# Designing a minibinder for Clostridium Gp37

The target is the Gp37 protein from Clostridium: MTPTILQDSLIDDLKEQLSCFLLKNIKGEQVNLNIYSQNLPAKKGQKDTDHFPYLIVRVMDGDLEEKQDGDLDDICKIAFVIGVYDDESNYQGYKDVMNIITKMKQRLISKKFYNNQFELSYPLKWLIHDEDNYPYYFGGIETSWKMPQIILQDVEGLI

The starting minibinder is: MTVRERAEEEFLRIIEENGGEFTLEVILRFAAAFARIVESADPEDFDDGVTLQSVLDELERRLRQ

In silico complex, binder last:
């Protein structure tokens, strides 16, 4: 599916681009972000908190939009969900979330095109979850992407 | 009360507060609530296969009814 190709391309790029972040897990080890497609993996005997620190690249929905000139835009929404664990008593874990958001925002804006097909559209929105949830900190980015008119190619390929 | 039951109650509260709209803010609020539920729960209250995603998927499906 075209949205899953975008999802995979984003994950591959972000694994590289975010490798500079070393963050503590619930065991106290310094690790890279765990980057997942769509969901946190389920394994027997493993709690969801075992996945921290994480980034989920989640396909949200799609929409066909008609432009003023009658052309159609095929838009796919991708959400980036960040979870960080920081048990320091200074309550500064939100800074790690903000640093990750900033790095991702800069990368997405500067690269703009993924897999030579998918183009970042605006607006791009980010937010930090601003309720006390110590030692867990959350934030994310919501993006929209112009898909190619792949539907016409798929019909032609099936004939 | 099981982790899944607590999570579903919390999600429904969050989505109602957000006007029934499934947004990034709802996902983040629920992720935060779910982490708290998971950390505080007794081991006996866990169902097999309960994850952040399994609850989100079920509840997202209900909202599309």
């Amino acid at each position: 599916m075209t949205p899953t190709i975008l999802q995979d391309s984003l994950i591959d790029d972000l694994k590289e681009q975010l490798s500079c972040f070393l963050l503590k897990n619930i065991k106290g080890e310094q690790v890279n972000l765990n980057i997942y497609s769509q969901n946190l993996p389920a394994k027997k005997g493993q709690k969801d908190t075992d996945h921290f620190p994480y980034l989920i690249v989640r396909v949200m929905d799609g929409d066909l939009e008609e432009k003023q000139d009658g052309d159609l835009d095929d838009i796919c929404k991708i959400a980036f969900v960040i979870g960080v664990y920081d048990d320091e008593s200074n309550y500064q874990g939100y800074k790690d979330v903000m640093n990750i958001i900033t790095k991702m925002k800069q990368r997405l804006i500067s690269k703009k095109f993924y897999n030579n097909q998918f183009e970042l559209s605006y607006p791009l929105k980010w937010l930090i979850h601003d309720e006390d949830n110590y030692p867990y900190y959350f934030g994310g980015i919501e993006t929209s992407w112009k898909m190619p008119q792949i539907i016409l190619q798929d019909v032609e390929g099936l004939i | 009360m099981t982790v899944r039951e607590r999570a579903e109650e919390e999600f429904l509260r969050i989505i109602e507060e957000n006007g029934g709209e499934f947004t990034l803010e709802v996902i983040l609020r629920f992720a935060a609530a779910f982490a708290r539920i998971v950390e505080s729960a007794d081991p006996e209250d866990f169902d097999d296969g309960v994850t952040l995603q399994s609850v989100l998927d079920e509840l997202e499906r209900r909202l599309r009814q």

Every structure and every verdict on binding here comes from prediction, and none has been measured.

## A to V at position 35

What happens when A becomes V at position 35, in the binder's second helix? The mutation is predicted to stabilize the complex, and the variant becomes the incumbent, the best design so far. A35 rests only against the target's Y136, whereas V35 also reaches T49, F52 and F138. The branched nonpolar side chain probably fills space among these mostly aromatic residues, outweighing losses elsewhere that include the salt bridge from binder D57 to target R58.

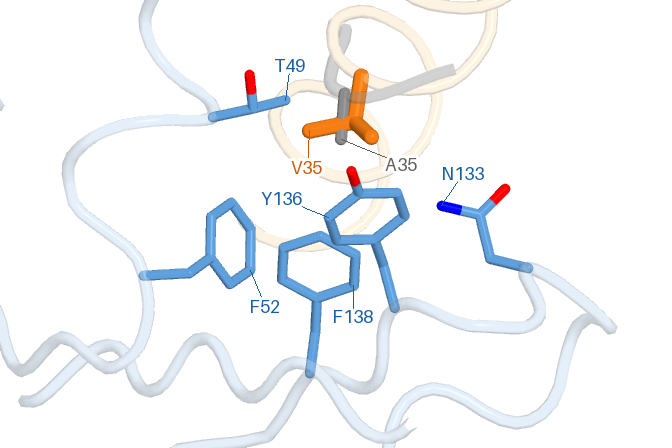
A to V at position 35, with the old side chain in gray, the new one in orange and target residues T49, F52, Y136 and F138 in blue. These views use one predicted model apiece and draw its polar contacts as dashes; the text counts only contacts that most of the models share.

## F to P at position 34

How does the binder respond to F to P at position 34, one residue back? This variant is far less likely to bind, by the model, and is dropped. F34 lies against the target's D48, while P34 has no lasting contact. Proline also lacks the backbone NH that a helix needs for hydrogen bonding. A distorted helix would explain why binder A32 loses its backbone hydrogen bond to target N133, and binder V35 its contact with target T49.

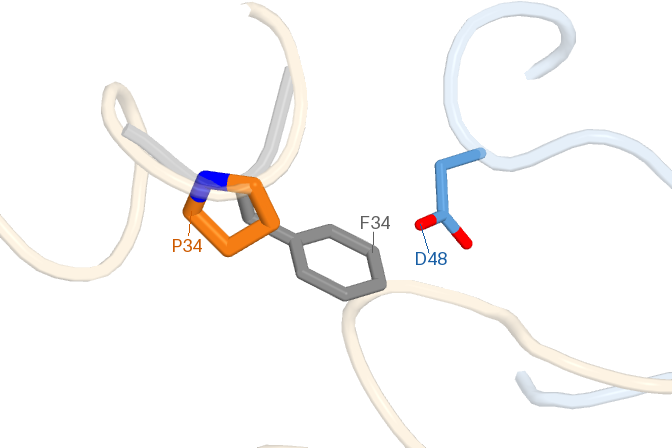
F to P at position 34, beside target D48.

## F to L at position 22 and V to I at position 35

What comes of pairing F to L at position 22, in a loop, with V to I at position 35? The pair is predicted to be tolerated, with no real gain, so the incumbent stays. Either residue at position 22 only grazes the target's M60. I35 keeps target T49, F52 and Y136 but loses F138, so its extra carbon seems to add nothing useful.

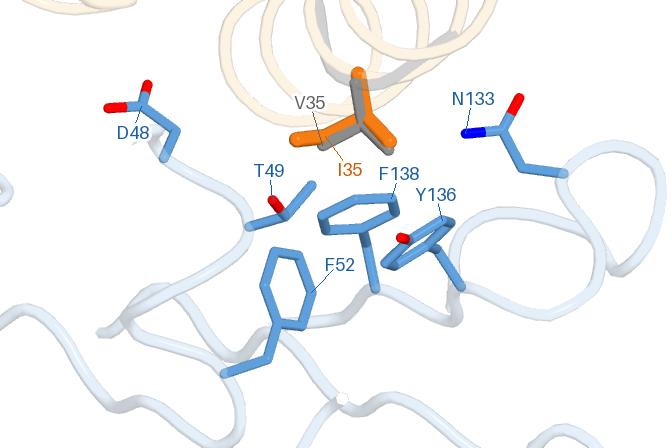
V to I at position 35, among target T49, F52, Y136 and F138.

## L to W at position 24 and R to L at position 29

Do L to W at position 24 and R to L at position 29, both in the second helix, change the outlook? They are predicted to be severely damaging and are discarded. In the incumbent, L24 sits on the target's strand residues L127, G140, I141 and E142, and R29 brushes target H129. The variant cannot be placed on the target with confidence, so there are no new contacts to read. Tryptophan may be too bulky, the arginine may be needed, or both.

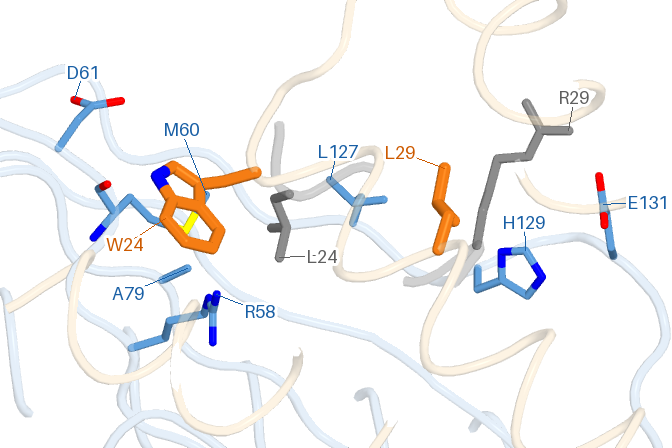
L to W at position 24 and R to L at position 29, laid onto the earlier design's pose near target M60, A79, L127 and H129.

## F to H at position 34 and E to A at position 39

What if the second helix takes F to H at position 34 and E to A at position 39? The variant is less likely to bind, by the model, and the incumbent stands. H34 stays against the target's D48 and adds a hydrogen bond to it. However, E39 both presses against target Y136 and hydrogen bonds to it, while A39 merely skims that residue, K47 and T49. Losing the hold on the tyrosine is a plausible cost, though the histidine could also contribute.

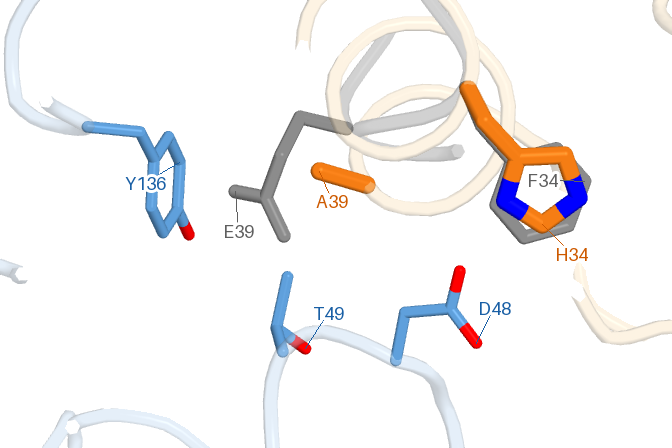
E to A at position 39 and F to H at position 34, with target D48, T49 and Y136.

## Q to F at position 53

How does Q to F at position 53, in the third helix, fare? It is predicted to be advantageous and joins V35 in the new incumbent. Q53 touches only the target's N39, while F53 keeps that contact and extends to I56 and R58 on a target strand. An aromatic ring suits such a surface, since it can cover an isoleucine and lie along an arginine side chain. The salt bridge between binder D57 and target R58 also returns.

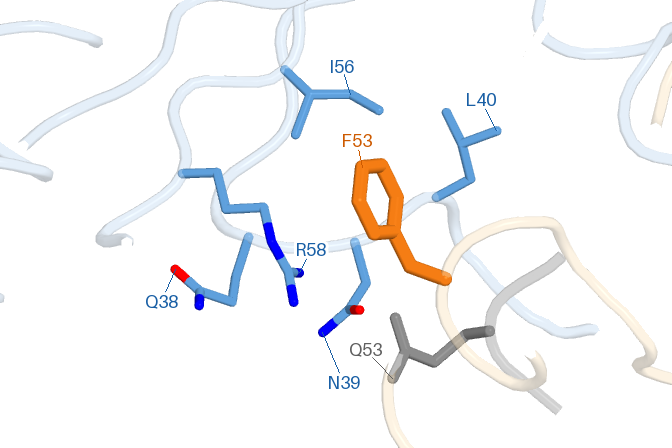
Q to F at position 53, near target N39, I56 and R58.

## L to I at position 56 and D to A at position 57

Further along that helix, what do L to I at position 56 and D to A at position 57 do? By the model, this variant is about as likely to bind as the incumbent, which stays in place. Leucine and isoleucine at binder position 56 both have only glancing contact with target R58. A57 gives up the salt bridge to that arginine, which suggests that this charge pair contributes little.

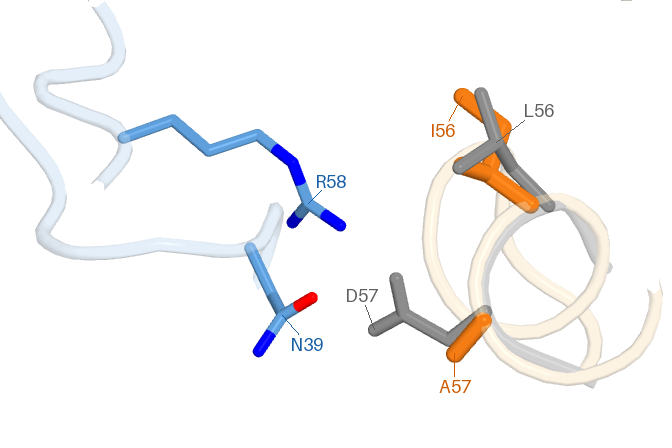
D to A at position 57 and L to I at position 56, with target N39 and R58.

## E to D at position 25 and F to L at position 34

Back in the second helix, what follows from E to D at position 25 and F to L at position 34? The combination is predicted to be tolerated but is not carried forward. Either acid at position 25 hardly reaches the target's L127. L34 has less contact with target D48 than F34 does, while small contacts appear elsewhere. The ring thus looks dispensable, which supports the idea that proline's problem lies in the backbone.

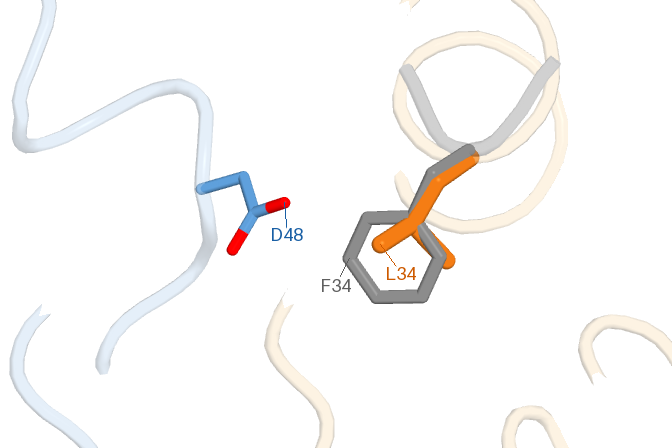
F to L at position 34, next to target D48.

## A to F at position 32 and E to Q at position 39

What is the effect of A to F at position 32 together with E to Q at position 39, on the same helix? The pair is predicted to destabilize the complex greatly, and is rejected. F32 keeps alanine's contacts with target H129, N133 and F138 and spreads onto E131 and D132, putting a large nonpolar ring against an acidic loop. Q39 still touches target Y136 but no longer hydrogen bonds to it. Either could be costly, and both variants that lose this bond have now fared poorly.

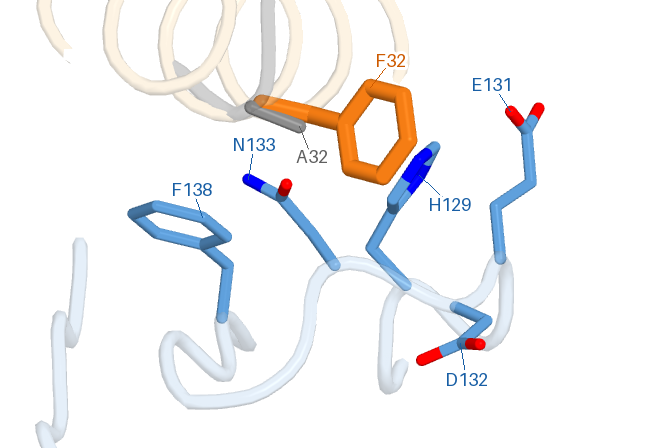
A to F at position 32, among target H129, E131, D132, N133 and F138.

## A to N at position 32 and V to I at position 38

And if the mutations are A to N at position 32 and V to I at position 38? This variant is more likely to bind, by the model, and takes over as the incumbent. N32 preserves alanine's contacts and adds a side-chain hydrogen bond to the target's N133, although binder R36 loses its own bond to that residue. A compact amide seems a good match for this polar loop. Meanwhile, I38 lies against target D48 and T49, where V38 touches K47. The gain cannot be assigned to either mutation alone.

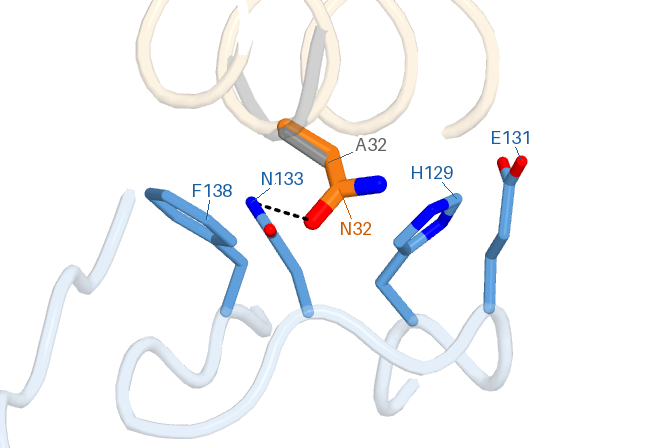
A to N at position 32, near target H129, N133 and F138.

## L to M at position 24 and F to E at position 53

Where do L to M at position 24 and F to E at position 53 leave the design? They are predicted to be highly damaging, so the incumbent is kept. M24 retains leucine's target contacts and adds A79, which offers no obvious reason for the drop. E53 keeps target N39 but loses I56 and R58, even though its charge might be expected to suit the arginine. Undoing the aromatic packing is a likely cause, but methionine may share the blame.

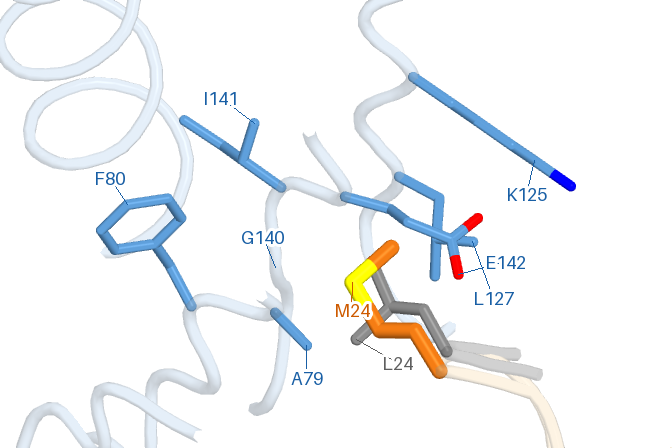
L to M at position 24, with target A79, L127, G140, I141 and E142.

## L to F at position 24 and T to W at position 51

What about L to F at position 24 with T to W at position 51, in the loop before the third helix? The model makes this variant much less likely to bind, and it is set aside. F24 adds the target's A79 to leucine's contacts, and W51 adds target K43 to threonine's contact with A42. These additions do not explain the result, though either ring might fit awkwardly. Every variant replacing L24 has done badly, but each carries a second mutation.

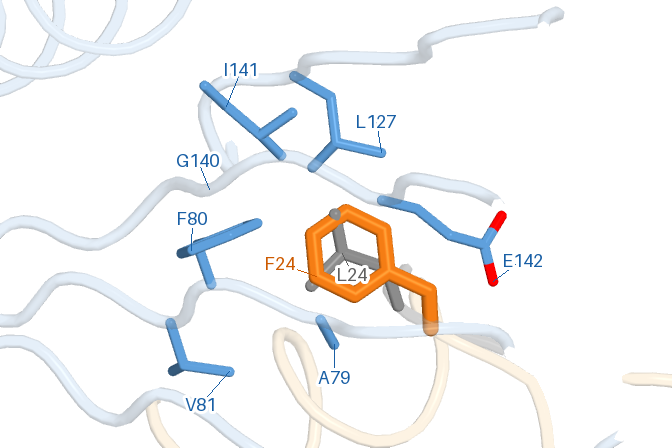
L to F at position 24, against target A79, L127, G140, I141 and E142.

## I to L at position 27 and F to V at position 46

How do I to L at position 27, in the second helix, and F to V at position 46, in the following loop, work out? Together they are predicted to destabilize the complex, and neither is kept. L27 meets the target's M60 just as I27 does. F46 rests on target K47, but the shorter V46 makes no consistent contact, and binder I38 shifts from target T49 toward K47. The ring may help by covering the lysine's hydrocarbon chain, although its role is not isolated here.

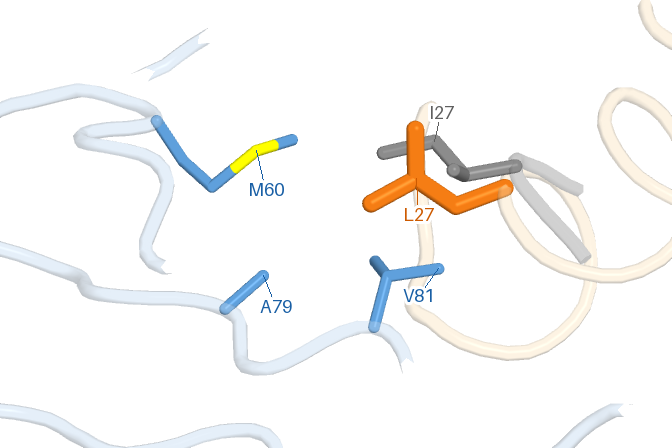
I to L at position 27, near target M60, A79 and V81.

## A to F at position 31

What does A to F at position 31 do on its own in the second helix? It is predicted to be damaging, and the incumbent remains. A31 touches the target's F138, and F31 adds Y54, I56 and V81. These are chemically suitable partners, but other contacts disappear, including binder I38 with target D48 and binder D48 with target K44. The ring probably takes up too much room and nudges the rest of the binder out of position.

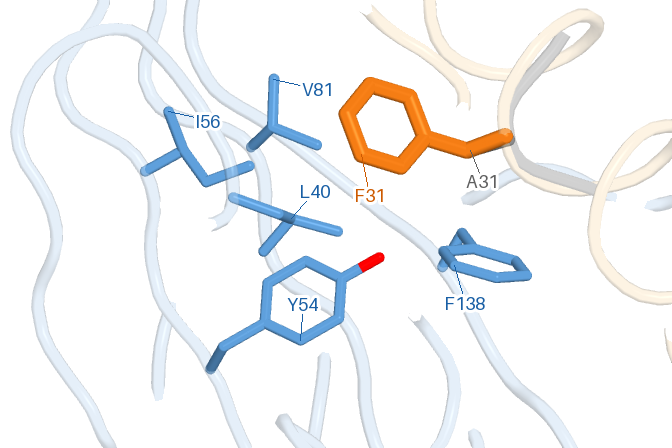
A to F at position 31, among target Y54, I56, V81 and F138.

## E to I at position 25 and F to L at position 46

What results from E to I at position 25 combined with F to L at position 46? The variant is less likely to bind, by the model, and goes no further. Position 25 remains at the fringe of the target's L127, and L46 keeps the contact with target K47. Binder I38, however, leaves target D48 and T49 for K47. Both replacements of F46 come with such a shift, hinting that the ring helps organize this region, though losing the acid at position 25 could matter too.

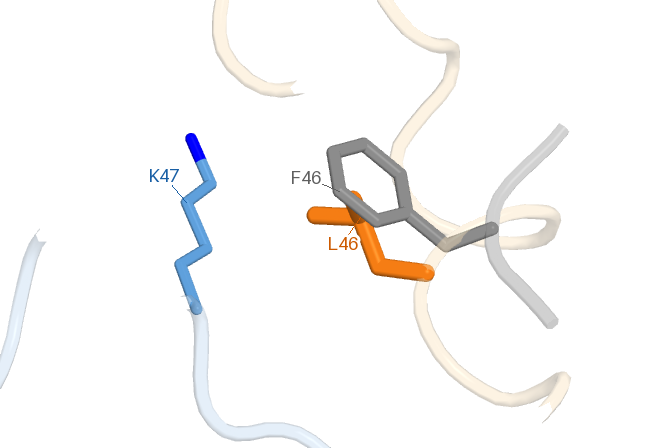
F to L at position 46, beside target K47.

## V to M at position 35 and L to K at position 52

How does the design take V to M at position 35 with L to K at position 52, in the third helix? The pair is predicted to destabilize the complex and is not adopted. M35 keeps the target's F52, Y136 and F138 but loses T49. K52 retains leucine's backbone hydrogen bond to target D48 and adds a salt bridge to it, a hydrogen bond to target Y54 and contact with F138. Yet binder I38 and F46 lose their target contacts, so the new polar bonds may come at the expense of nearby packing.

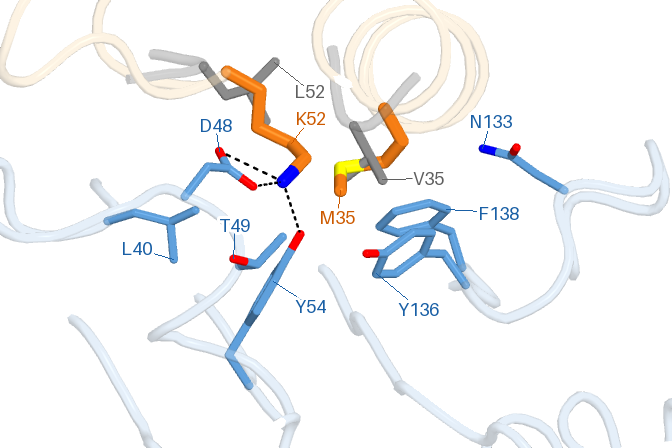
V to M at position 35 and L to K at position 52, with target D48, T49, Y54, Y136 and F138.

## L to I at position 56 and E to Q at position 60

What happens with L to I at position 56 and E to Q at position 60, both in the third helix? The pair is predicted to be advantageous, and this variant becomes the incumbent. Direct contacts do not explain why: binder L56 only grazes target R58, and neither new residue steadily touches the target. The effect may be indirect, since binder F22 and I27 gain contact with target M60 and V81 respectively, and binder R36 regains its hydrogen bond to target N133.

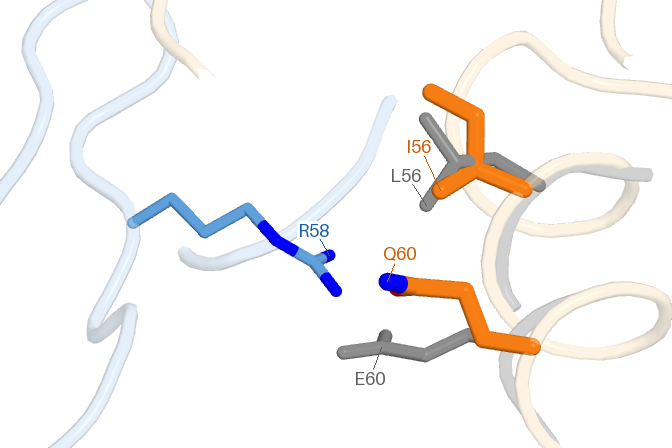
L to I at position 56 and E to Q at position 60, with target R58.

## R to A at position 29

How much does R to A at position 29, in the second helix, matter? The mutation is predicted to be severely damaging, and the incumbent is retained. R29 lies against the target's H129, and with alanine there the model finds no reliable placement for the binder. That modest contact hardly accounts for so large an effect, but the positive charge may complement the nearby acidic target loop. Losing the arginine could therefore also explain the earlier result with W24 and L29.

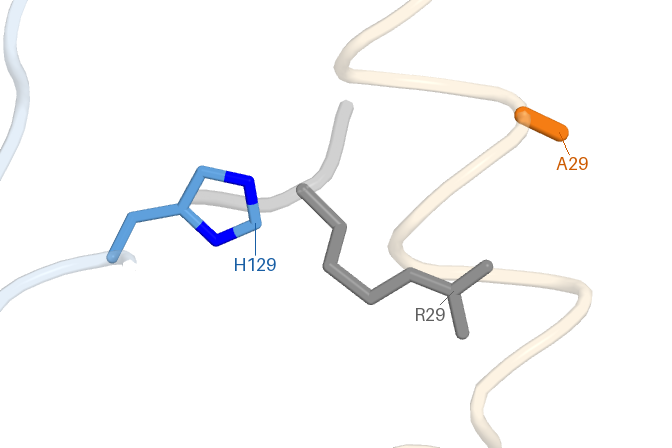
R to A at position 29, laid onto the earlier design's pose beside target H129.

## What Gp37 wants from a binder

The best design overall carries N32, V35, I38, F53, I56 and Q60. By the model, it is far more likely to bind than the starting design, and its interface is predicted with confidence.

Its sequence is: MTVRERAEEEFLRIIEENGGEFTLEVILRFANAFVRIIESADPEDFDDGVTLFSVIDELQRRLRQ

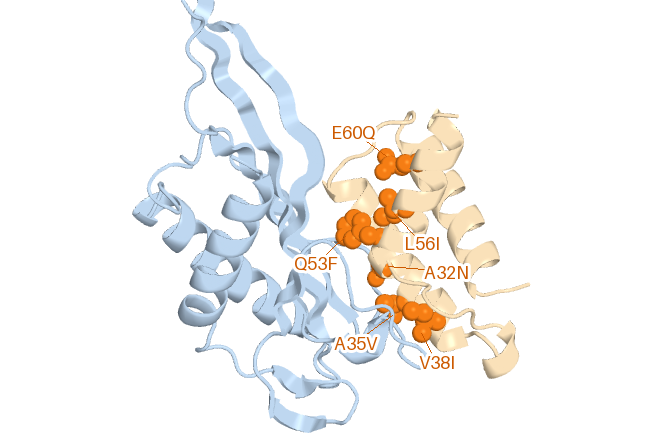
The whole final complex, with the target in pale blue, the binder in pale orange and the side chains that differ from the start as orange spheres.

The predictions favor a second helix that lays small and medium nonpolar side chains across the target's strands and adjoining residues. Binder L24, I27 and L28 cover the region around target M60, V81 and L127, a small A31 faces F138, and a branched V35 fits among T49, F52, Y136 and F138. In the third helix, an aromatic ring at position 53 is favored over target I56 and R58.

Around that core, the predictions favor keeping binder R29 beside target H129. With less certainty, because the mutations come in pairs, they favor binder N32 at target N133, E39 bonded to target Y136, I38 against target D48 and F46 on target K47. Positions 22 and 57 appear more forgiving.

The clearest things to avoid are proline at position 34, a large ring at position 31 and removal of the arginine at position 29. Replacing L24, adding bulk at position 32 or 51 and putting a charge at position 52 or 53 are also suspect. On this target, extra contacts alone are a poor guide to predicted binding, and a new side chain seems to help most when it suits the local surface without displacing its neighbors.